# Shaping a nanobody against FraH

The starting design is a nanobody with a strikingly greasy CDR3, and it has no reliably modelled position on its target, the cyanobacterial protein FraH (possibly just one domain of it).

Target sequence: MEMPQGLEIIHIGKPNEQIPPDLDVSGLPDADVVSRIHADIRNEAGIFYIEDVGSSNGTYINYNALSPGNRHRLRPGDRISLGKGDLVTFIFQLS

Starting nanobody: QVQLVETGGGLVQAGGSLRLSCAASGNISGFNYMGWFRQAPGKQRELVAAINSLGSTNYADSVKGRFTISRDNTKGSVYLQMNSLKPEDTAVYYCAAGFAVIIILLYGYWGRGTQVTVSS

Predicted complex (target, then binder):
């Protein structure tokens, strides 16, 4: 999926009727730990931030819990886990 | 569901070589990048090498000139040729597939990993 100019938010989660995800993780193993509306990555002038937007099982950046409402500036190599236990994990990179 | 299965790990003496293979099953047609990551005990999982569908490659500085990633688009397989191995290359190596959104890559599909141990 290509982020068009002006797209500020990538919604991460699973299919739902309220906020359909841009990044749908339902095909991953252990996706049951991931909330339908889990986290957002925001692009602000080429700087990327991640925020947990109300997940049930939390979002973890480099093994540290990201408090809901707080934003983390993503850097290449950052580990993003959706839910505790390292079951659904992404590594953030820039192409 | 997509599954990635690594083979080719093992024990090798320093200076030796190994070739890792990653076989993908399921529909991987939406992935722009595949790569190899490694994780040594007590360390973060790090990118080793990546390759896109057009054959462009990227390597960690620590492996440039020693490791070569390649892709067989007809089989959907990805390989890592590891030459001149050093004890610091000891790690579990993971095959990964990445989601590309413009310049963002999120590697979210993972194999179970294969152990590489380099003895001195």
């Amino acid at each position: 999926m290509e982020m068009p100019q002006g797209l500020e938010i990538i919604h991460i989660g699973k299919p739902n009727e309220q906020i359909p995800p841009d990044l749908d993780v339902s095909g991953l193993p252990d996706a049951d730990v991931v909330s339908r509306i889990h986290a957002d990555i925001r692009n602000e002038a080429g700087i990327f931030y991640i925020e947990d937007v109300g997940s049930s099982n939390g979002t973890y950046i480099n093994y540290n819990a990201l408090s809901p409402g707080n934003r983390h500036r993503l850097r290449p190599g950052d580990r993003i886990s959706l839910g505790k236990g390292d079951l659904v994990t992404f590594i953030f990179q820039l192409s | 569901q997509v599954q990635l299965v690594e083979t080719g790990g093992g024990l090798v003496q320093a200076g030796g070589s190994l070739r890792l293979s990653c076989a993908a099953s399921g529909n991987i047609s939406g992935f722009n990048y595949m790569g190899w990551f490694r994780q040594a005990p007590g360390k973060q999982r790090e990118l080793v090498a990546a390759i896109n569908s057009l054959g462009s490659t990227n390597y960690a500085d620590s492996v440039k000139g020693r490791f070569t990633i390649s892709r067989d688009n007809t089989k959907g397989s990805v390989y890592l040729q590891m030459n001149s191995l050093k004890p610091e290359d000891t790690a579990v190596y993971y095959c990964a597939a990445g989601f590309a959104v413009i310049i963002i890559l999120l590697y979210g599909y993972w194999g179970r990993g294969t152990q590489v141990t380099v003895s001195s």

Every structure and binding outcome here is a computer prediction, not a measurement. Each mutant is compared with its parent, the best design so far. Changes are always in the nanobody, and numbering runs sequentially along each chain rather than following an antibody scheme.

## The middle of CDR3

The first change, p.Ile103Thr, replaces a CDR3 isoleucine with no contacts we can trust. Does the mutant gain or lose affinity? It is predicted to gain, and becomes the parent. The backbone of Thr103 hydrogen-bonds to Ser95, the last residue of the target chain. A small polar side chain may suit this chain end better than a greasy one.

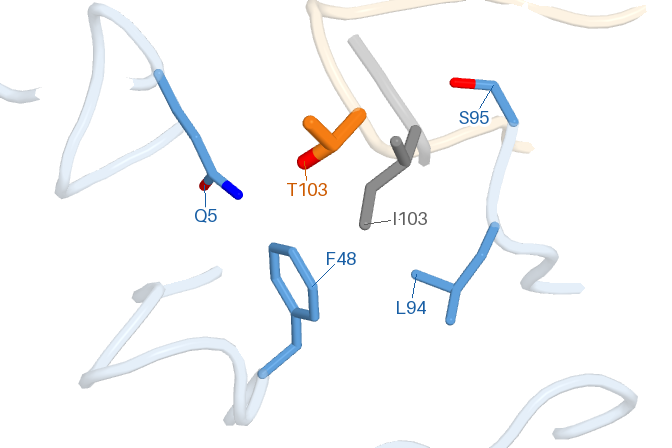
The p.Ile103Thr change near target Leu94 and Ser95, with the old side chain gray, the new one orange and target residues blue. Here and below, any dashes link polar atoms that lie close in one sampled model; the text counts only contacts that most of the models share.

Further along, p.Tyr107Phe alters a residue that pairs its backbone with target Ile91 and rests against target Gln93. Is this mutant going to bind worse? No, about equally in the prediction, so the parent stays. Phenylalanine keeps both interactions, suggesting that the hydroxyl adds little.

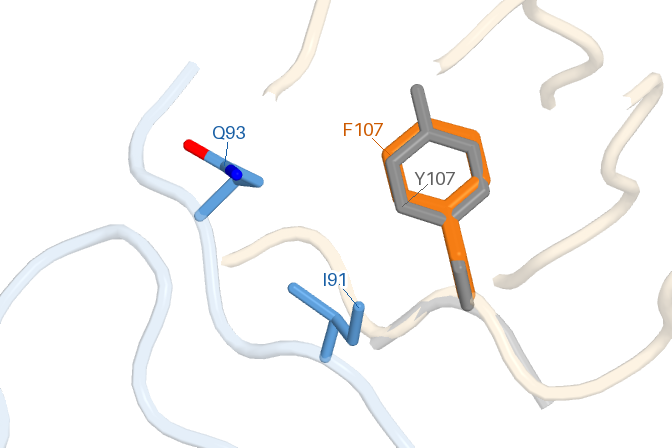
The p.Tyr107Phe change beside target Ile91 and Gln93.

Now take p.Ile102Arg with p.Ile104Val. Ile102 only grazes target Ser95, while Ile104 nestles among target Ile10, Ile41, Phe48 and Phe92. Which binds more tightly, mutant or parent? The mutant is predicted to, and both changes carry forward. Arg102 forms a salt bridge with target Glu8 and a hydrogen bond to the backbone of target Ile9, while Val104 keeps the same hydrophobic neighbours. The new polar contacts are a plausible explanation, though neither change is tested alone.

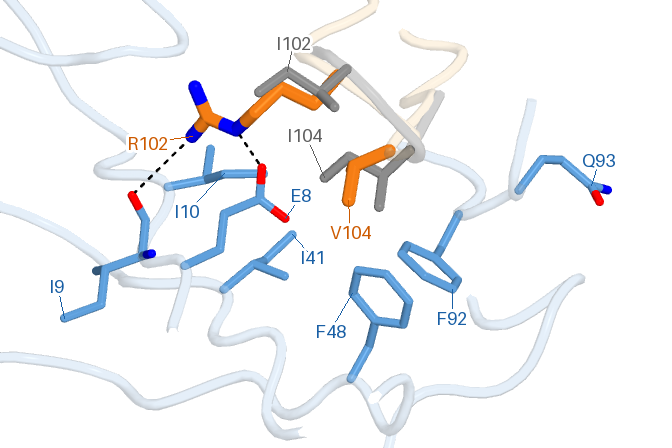
The p.Ile102Arg and p.Ile104Val changes with target Glu8, Ile9, Ile10, Ile41, Phe48 and Phe92.

Next come p.Val101Ile and p.Leu105Ile. Val101 touches target Ile10, Asp22 and Leu23, and Leu105 lies against target Gln93, backbone bonded to backbone. Does affinity rise or fall? Predicted affinity rises sharply, making this the new parent. Ile101 keeps the same partners, and Ile105 adds contact with target Ser95. Such modest differences hardly explain the large gain. Perhaps Ile101 fills more space, or the beta-branched Ile105 favors the extended shape needed for strand pairing.

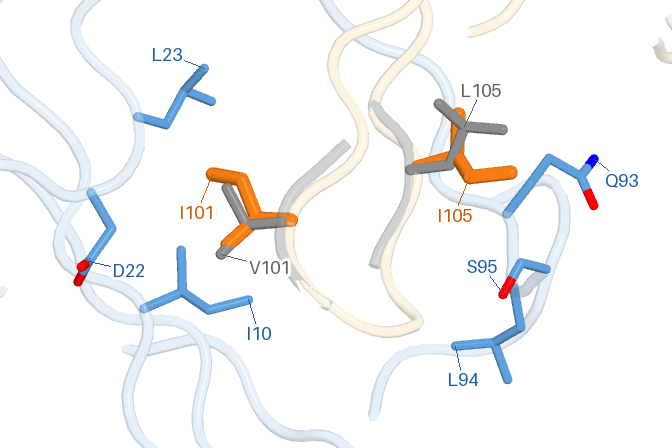
The p.Val101Ile and p.Leu105Ile changes with target Ile10, Asp22, Leu23 and Gln93 to Ser95.

## CDR3 and its neighbouring loops

One mutant combines p.Ile101Asp, p.Leu106Ile, p.Tyr107Pro and p.Gly108Asn. In the parent, Ile101 meets target Ile10, Asp22 and Leu23, and Leu106 meets target Leu23, Ile41, Phe90 and Phe92. Tyr107 pairs with target Ile91, and Gly108 skims target Thr89 and Phe90. Will it bind worse? Yes, far worse by prediction, with no dependable pose left. Proline lacks the backbone NH used in strand pairing, and Asp101 would bring negative charge near target Asp22, but the blame cannot be divided.

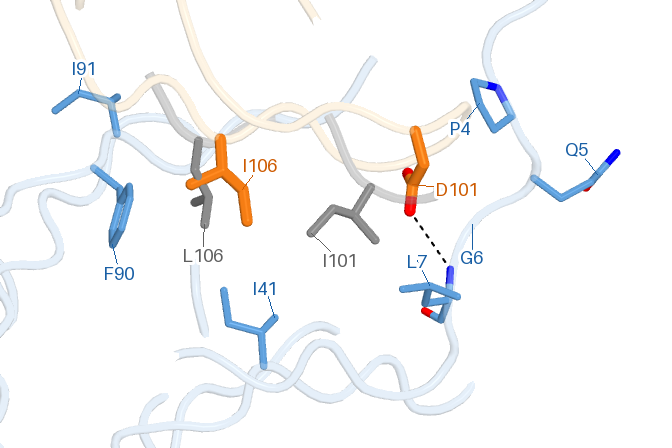
The p.Leu106Ile and p.Ile101Asp changes, shown with target Pro4 to Leu7, Ile41, Phe90 and Ile91.

Another combines p.Asn58Lys in CDR2 with p.Phe99Tyr, p.Ala100Gly and p.Tyr107Phe. Asn58 and Ala100 have no lasting contacts, Phe99 leans on target Leu23, Leu28 and Phe90, and Tyr107 lies along target Ile91 and Gln93. Which holds on more tightly, this mutant or its parent? The prediction favors the mutant, and all four changes are kept. Lys58 just reaches target Gln93 and Leu94, Tyr99 lets go of target Leu28, and Phe107 behaves as tyrosine did. Gly100 makes no steady contact, while Ile105 picks up target Leu94. No single cause stands out.

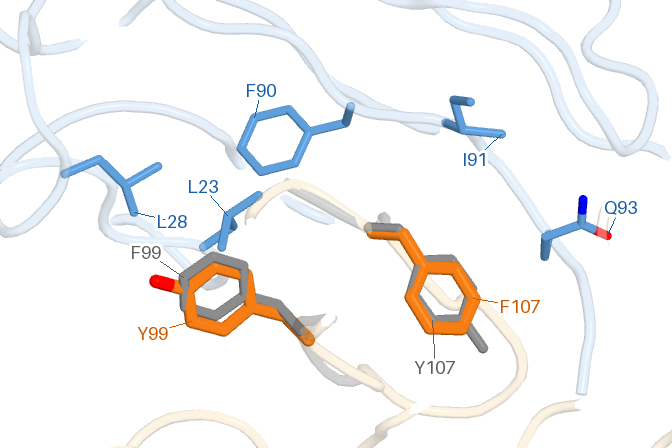
The p.Tyr107Phe and p.Phe99Tyr changes with target Leu23, Leu28, Phe90, Ile91 and Gln93.

Consider p.Tyr33Arg, p.Val104Phe, p.Ile105Thr and p.Phe107Gln. Tyr33, in CDR1, brushes target Ser95, and Val104 sits against target Ile10, Phe48 and Phe92. Ile105 covers target Gln93 to Ser95, and Phe107 also rests on Gln93. Is affinity gained or lost? A great deal is lost in the prediction. Arg33 finds no partner, although Phe104 fits among the hydrophobic residues. Thr105 and Gln107 keep their backbone bonds but lose their packing, and framework residues Phe37 and Leu47 lose theirs on target Ile91 and Gln93. Backbone pairing alone seems insufficient.

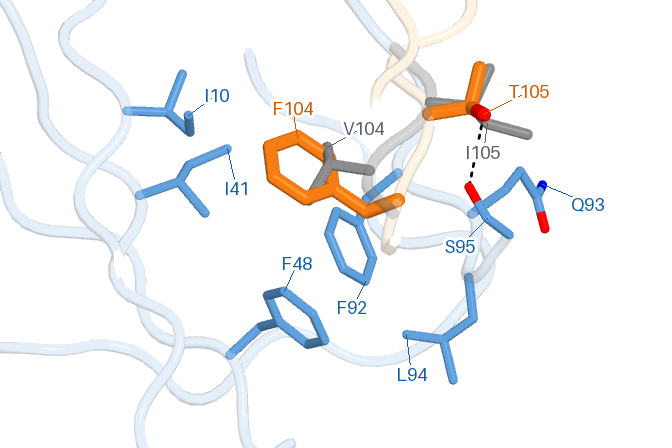
The p.Val104Phe and p.Ile105Thr changes with target Ile10, Ile41, Phe48 and Phe92 to Ser95.

The reversal p.Tyr99Phe removes the hydroxyl from a ring that touches target Leu23 and Phe90. Does it bind worse? No, the two are predicted to bind about equally, and Tyr99 stays. Phe99 regains target Leu28 to no clear benefit, so either ring appears to serve.

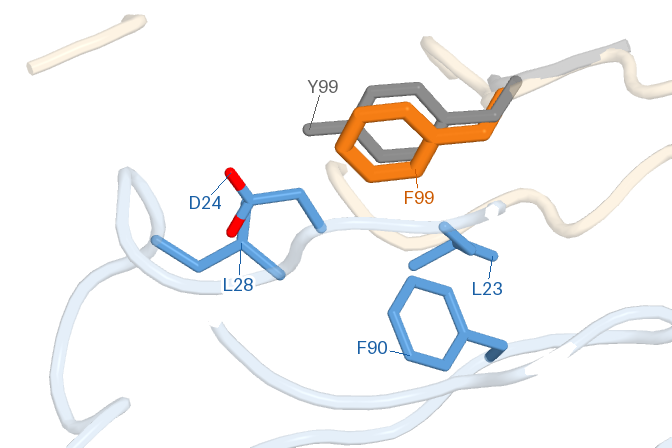
The p.Tyr99Phe change with target Leu23, Asp24, Leu28 and Phe90.

## Around the target's C-terminal strand

The pair p.Ile105Thr and p.Leu106Arg alters adjacent residues: Ile105 lies along target Gln93 to Ser95, and Leu106 points at target Ile41, Phe90 and Phe92. Which is the tighter binder? The parent is, by a wide predicted margin, and the mutant has no trustworthy pose. Burying arginine among nonpolar side chains is probably costly, though Thr105 may contribute too.

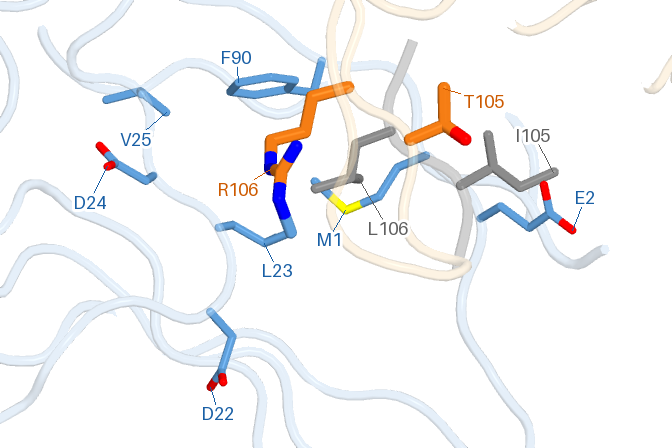
The p.Leu106Arg and p.Ile105Thr changes, shown with target Met1, Glu2, Asp22 to Val25 and Phe90.

Then come p.Phe31Tyr, p.Arg102Lys, p.Ile105Asn and p.Phe107Thr. Phe31, in CDR1, grazes target Leu28, Arg102 bonds to target Glu8 and Ile9, and Ile105 and Phe107 both lean on target Gln93. Does affinity go up or down? Computed affinity drops steeply. Tyr31 settles against target Leu28 and Asn105 hydrogen-bonds to target Ser95, but Lys102 loses the salt bridge and Thr107 loses its packing. Phe37 and Leu47 again slip from their partners. New polar bonds apparently cannot replace the lost fit.

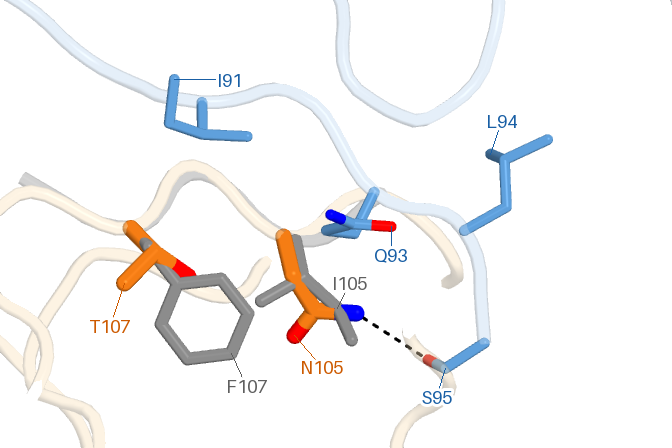
The p.Ile105Asn and p.Phe107Thr changes beside target Ile91, Gln93, Leu94 and Ser95.

On its own, p.Leu106Asp replaces the leucine facing target Ile41, Phe90 and Phe92. Is binding going to suffer? Yes, severely in the prediction, and no convincing pose remains. Here one change is responsible. Aspartate probably pays heavily for shedding water in this oily pocket, and it also gives up leucine's packing.

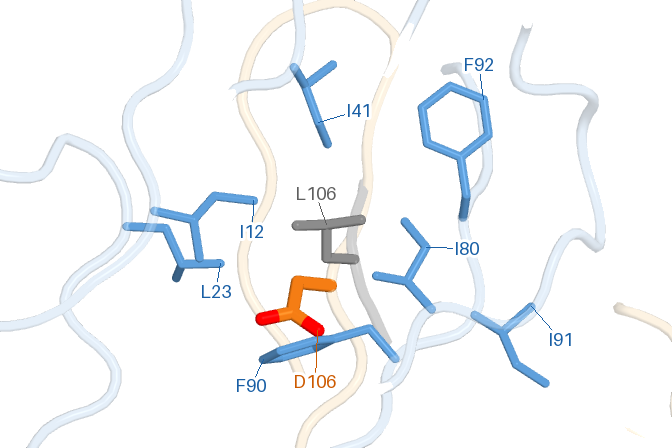
The p.Leu106Asp mutant laid onto the parent's pose, among target Leu23, Ile41, Ile80, Phe90 and Phe92.

With p.Tyr33Glu and p.Ile101Arg, the outgoing tyrosine just touches target Ser95 and the isoleucine contacts target Ile10 and Leu23. Which binds more tightly? The parent is expected to. Glu33 has no stable partner. Arg101 keeps the isoleucine's neighbours and forms a salt bridge with target Asp22, but Tyr99 loses target Leu23. The new charge pair may not repay the disturbed packing, though Glu33 could share the blame.

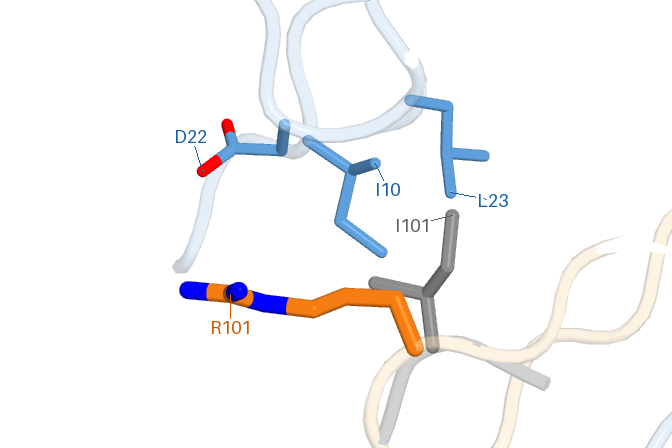
The p.Ile101Arg change with target Ile10, Asp22 and Leu23.

The single change p.Ile105Gln revisits the residue covering target Gln93, Leu94 and Ser95. Does it gain or lose affinity? It is predicted to lose heavily. Gln105 keeps the backbone bond but no longer packs against target Leu94, while Phe37 leaves target Ile91 and Leu47 leaves target Gln93. A compact hydrophobic side chain here seems to help seat the framework against the strand.

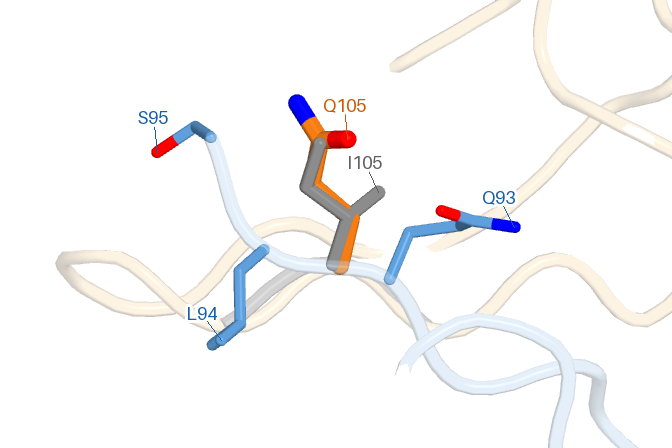
The p.Ile105Gln change beside target Gln93, Leu94 and Ser95.

## The rim of the interface

Take p.Tyr33Arg, p.Tyr99Arg, p.Ile101Phe and p.Gly108Tyr together. Tyr33 brushes target Ser95, Tyr99 contacts target Leu23 and Phe90, Ile101 contacts target Ile10 and Leu23, and Gly108 skims target Thr89 and Phe90. Will this mutant bind worse? Yes, predicted binding weakens. Arg33 has no steady contact, and Arg99 trades its packing for a hydrogen bond to the backbone of target Asp22. Phe101 keeps the isoleucine's partners and Tyr108 reaches target Leu23, Leu28 and Phe90, yet Ile105 loses its packing on target Gln93 and Leu94. The added bulk may nudge the loop out of place.

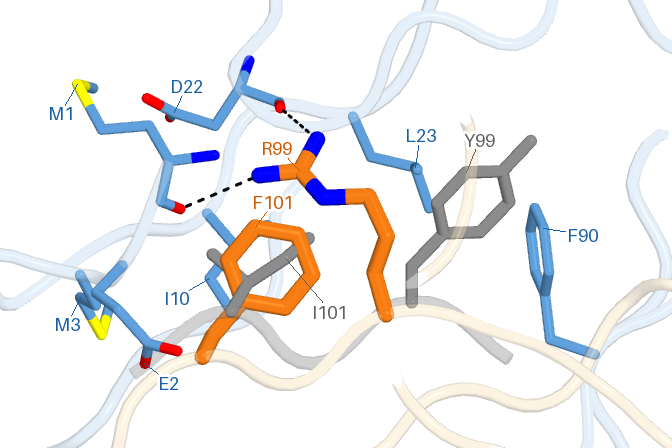
The p.Ile101Phe and p.Tyr99Arg changes with target Ile10, Asp22, Leu23 and Phe90.

The change p.Thr103Ser trims a methyl group from the residue whose backbone bonds to target Ser95. Which version binds more tightly? Neither; they look equivalent in the prediction, and Thr103 stays. Serine preserves the bonds, so the methyl seems dispensable.

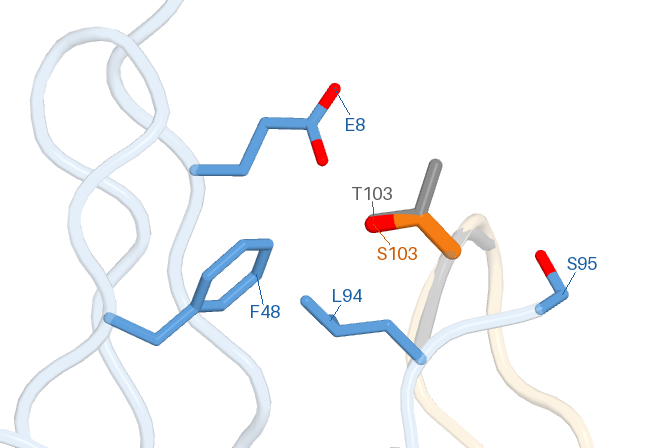
The p.Thr103Ser change with target Glu8, Phe48, Leu94 and Ser95.

In CDR1, p.Phe31Ile replaces a ring that only grazes target Leu28. Does affinity rise or fall? It is predicted to rise, and the change is kept. Ile31 makes no steady contact, although Val104 regains target Ile41. The contacts offer little explanation, so the effect may be indirect.

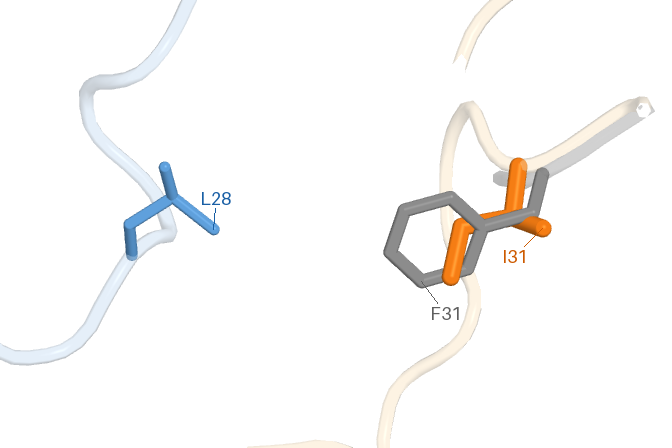
The p.Phe31Ile change near target Leu28.

## What FraH wants from a binder

That last mutant is the best design overall, with a confidently modelled interface and far stronger predicted binding than the start. It carries p.Phe31Ile, p.Asn58Lys, p.Phe99Tyr, p.Ala100Gly, p.Val101Ile, p.Ile102Arg, p.Ile103Thr, p.Ile104Val, p.Leu105Ile and p.Tyr107Phe.

Final nanobody: QVQLVETGGGLVQAGGSLRLSCAASGNISGINYMGWFRQAPGKQRELVAAINSLGSTKYADSVKGRFTISRDNTKGSVYLQMNSLKPEDTAVYYCAAGYGIRTVILFGYWGRGTQVTVSS

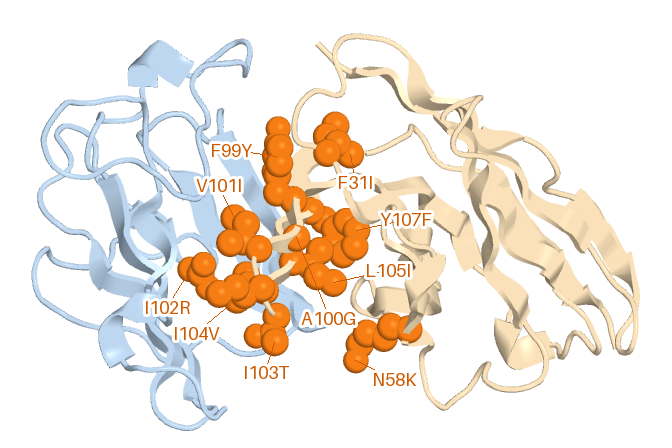
The final complex, with the target pale blue, the nanobody pale orange and side chains that differ from the start as orange spheres.

The predictions favor a CDR3 that lies alongside the target's C-terminal strand, with nanobody residues 103, 105 and 107 bonding backbone to backbone with target Ser95, Gln93 and Ile91. Between them, Val104 and Leu106 supply aliphatic side chains for the hydrophobic patch formed by target Ile10, Ile41, Phe48, Phe90 and Phe92. Framework residues Phe37, Leu47 and Trp110 support the strand at target Ile91 and Gln93.

The favored nanobody has isoleucine at 101 and 105, a small polar residue at 103, and either phenylalanine or tyrosine at 99 and 107. Arginine suits 102, near target Glu8 and Ile9, although only its hydrogen bond to Ile9 persists in the final model.

The clearest things to avoid are charge at 106 and polar side chains at 105, each backed by a single change. Mutants that remove the ring at 99 or 107, or put charge at 101, also fare worse, though always alongside other changes. Across these predictions, an extra hydrogen bond or salt bridge is a poor trade for snug hydrophobic packing.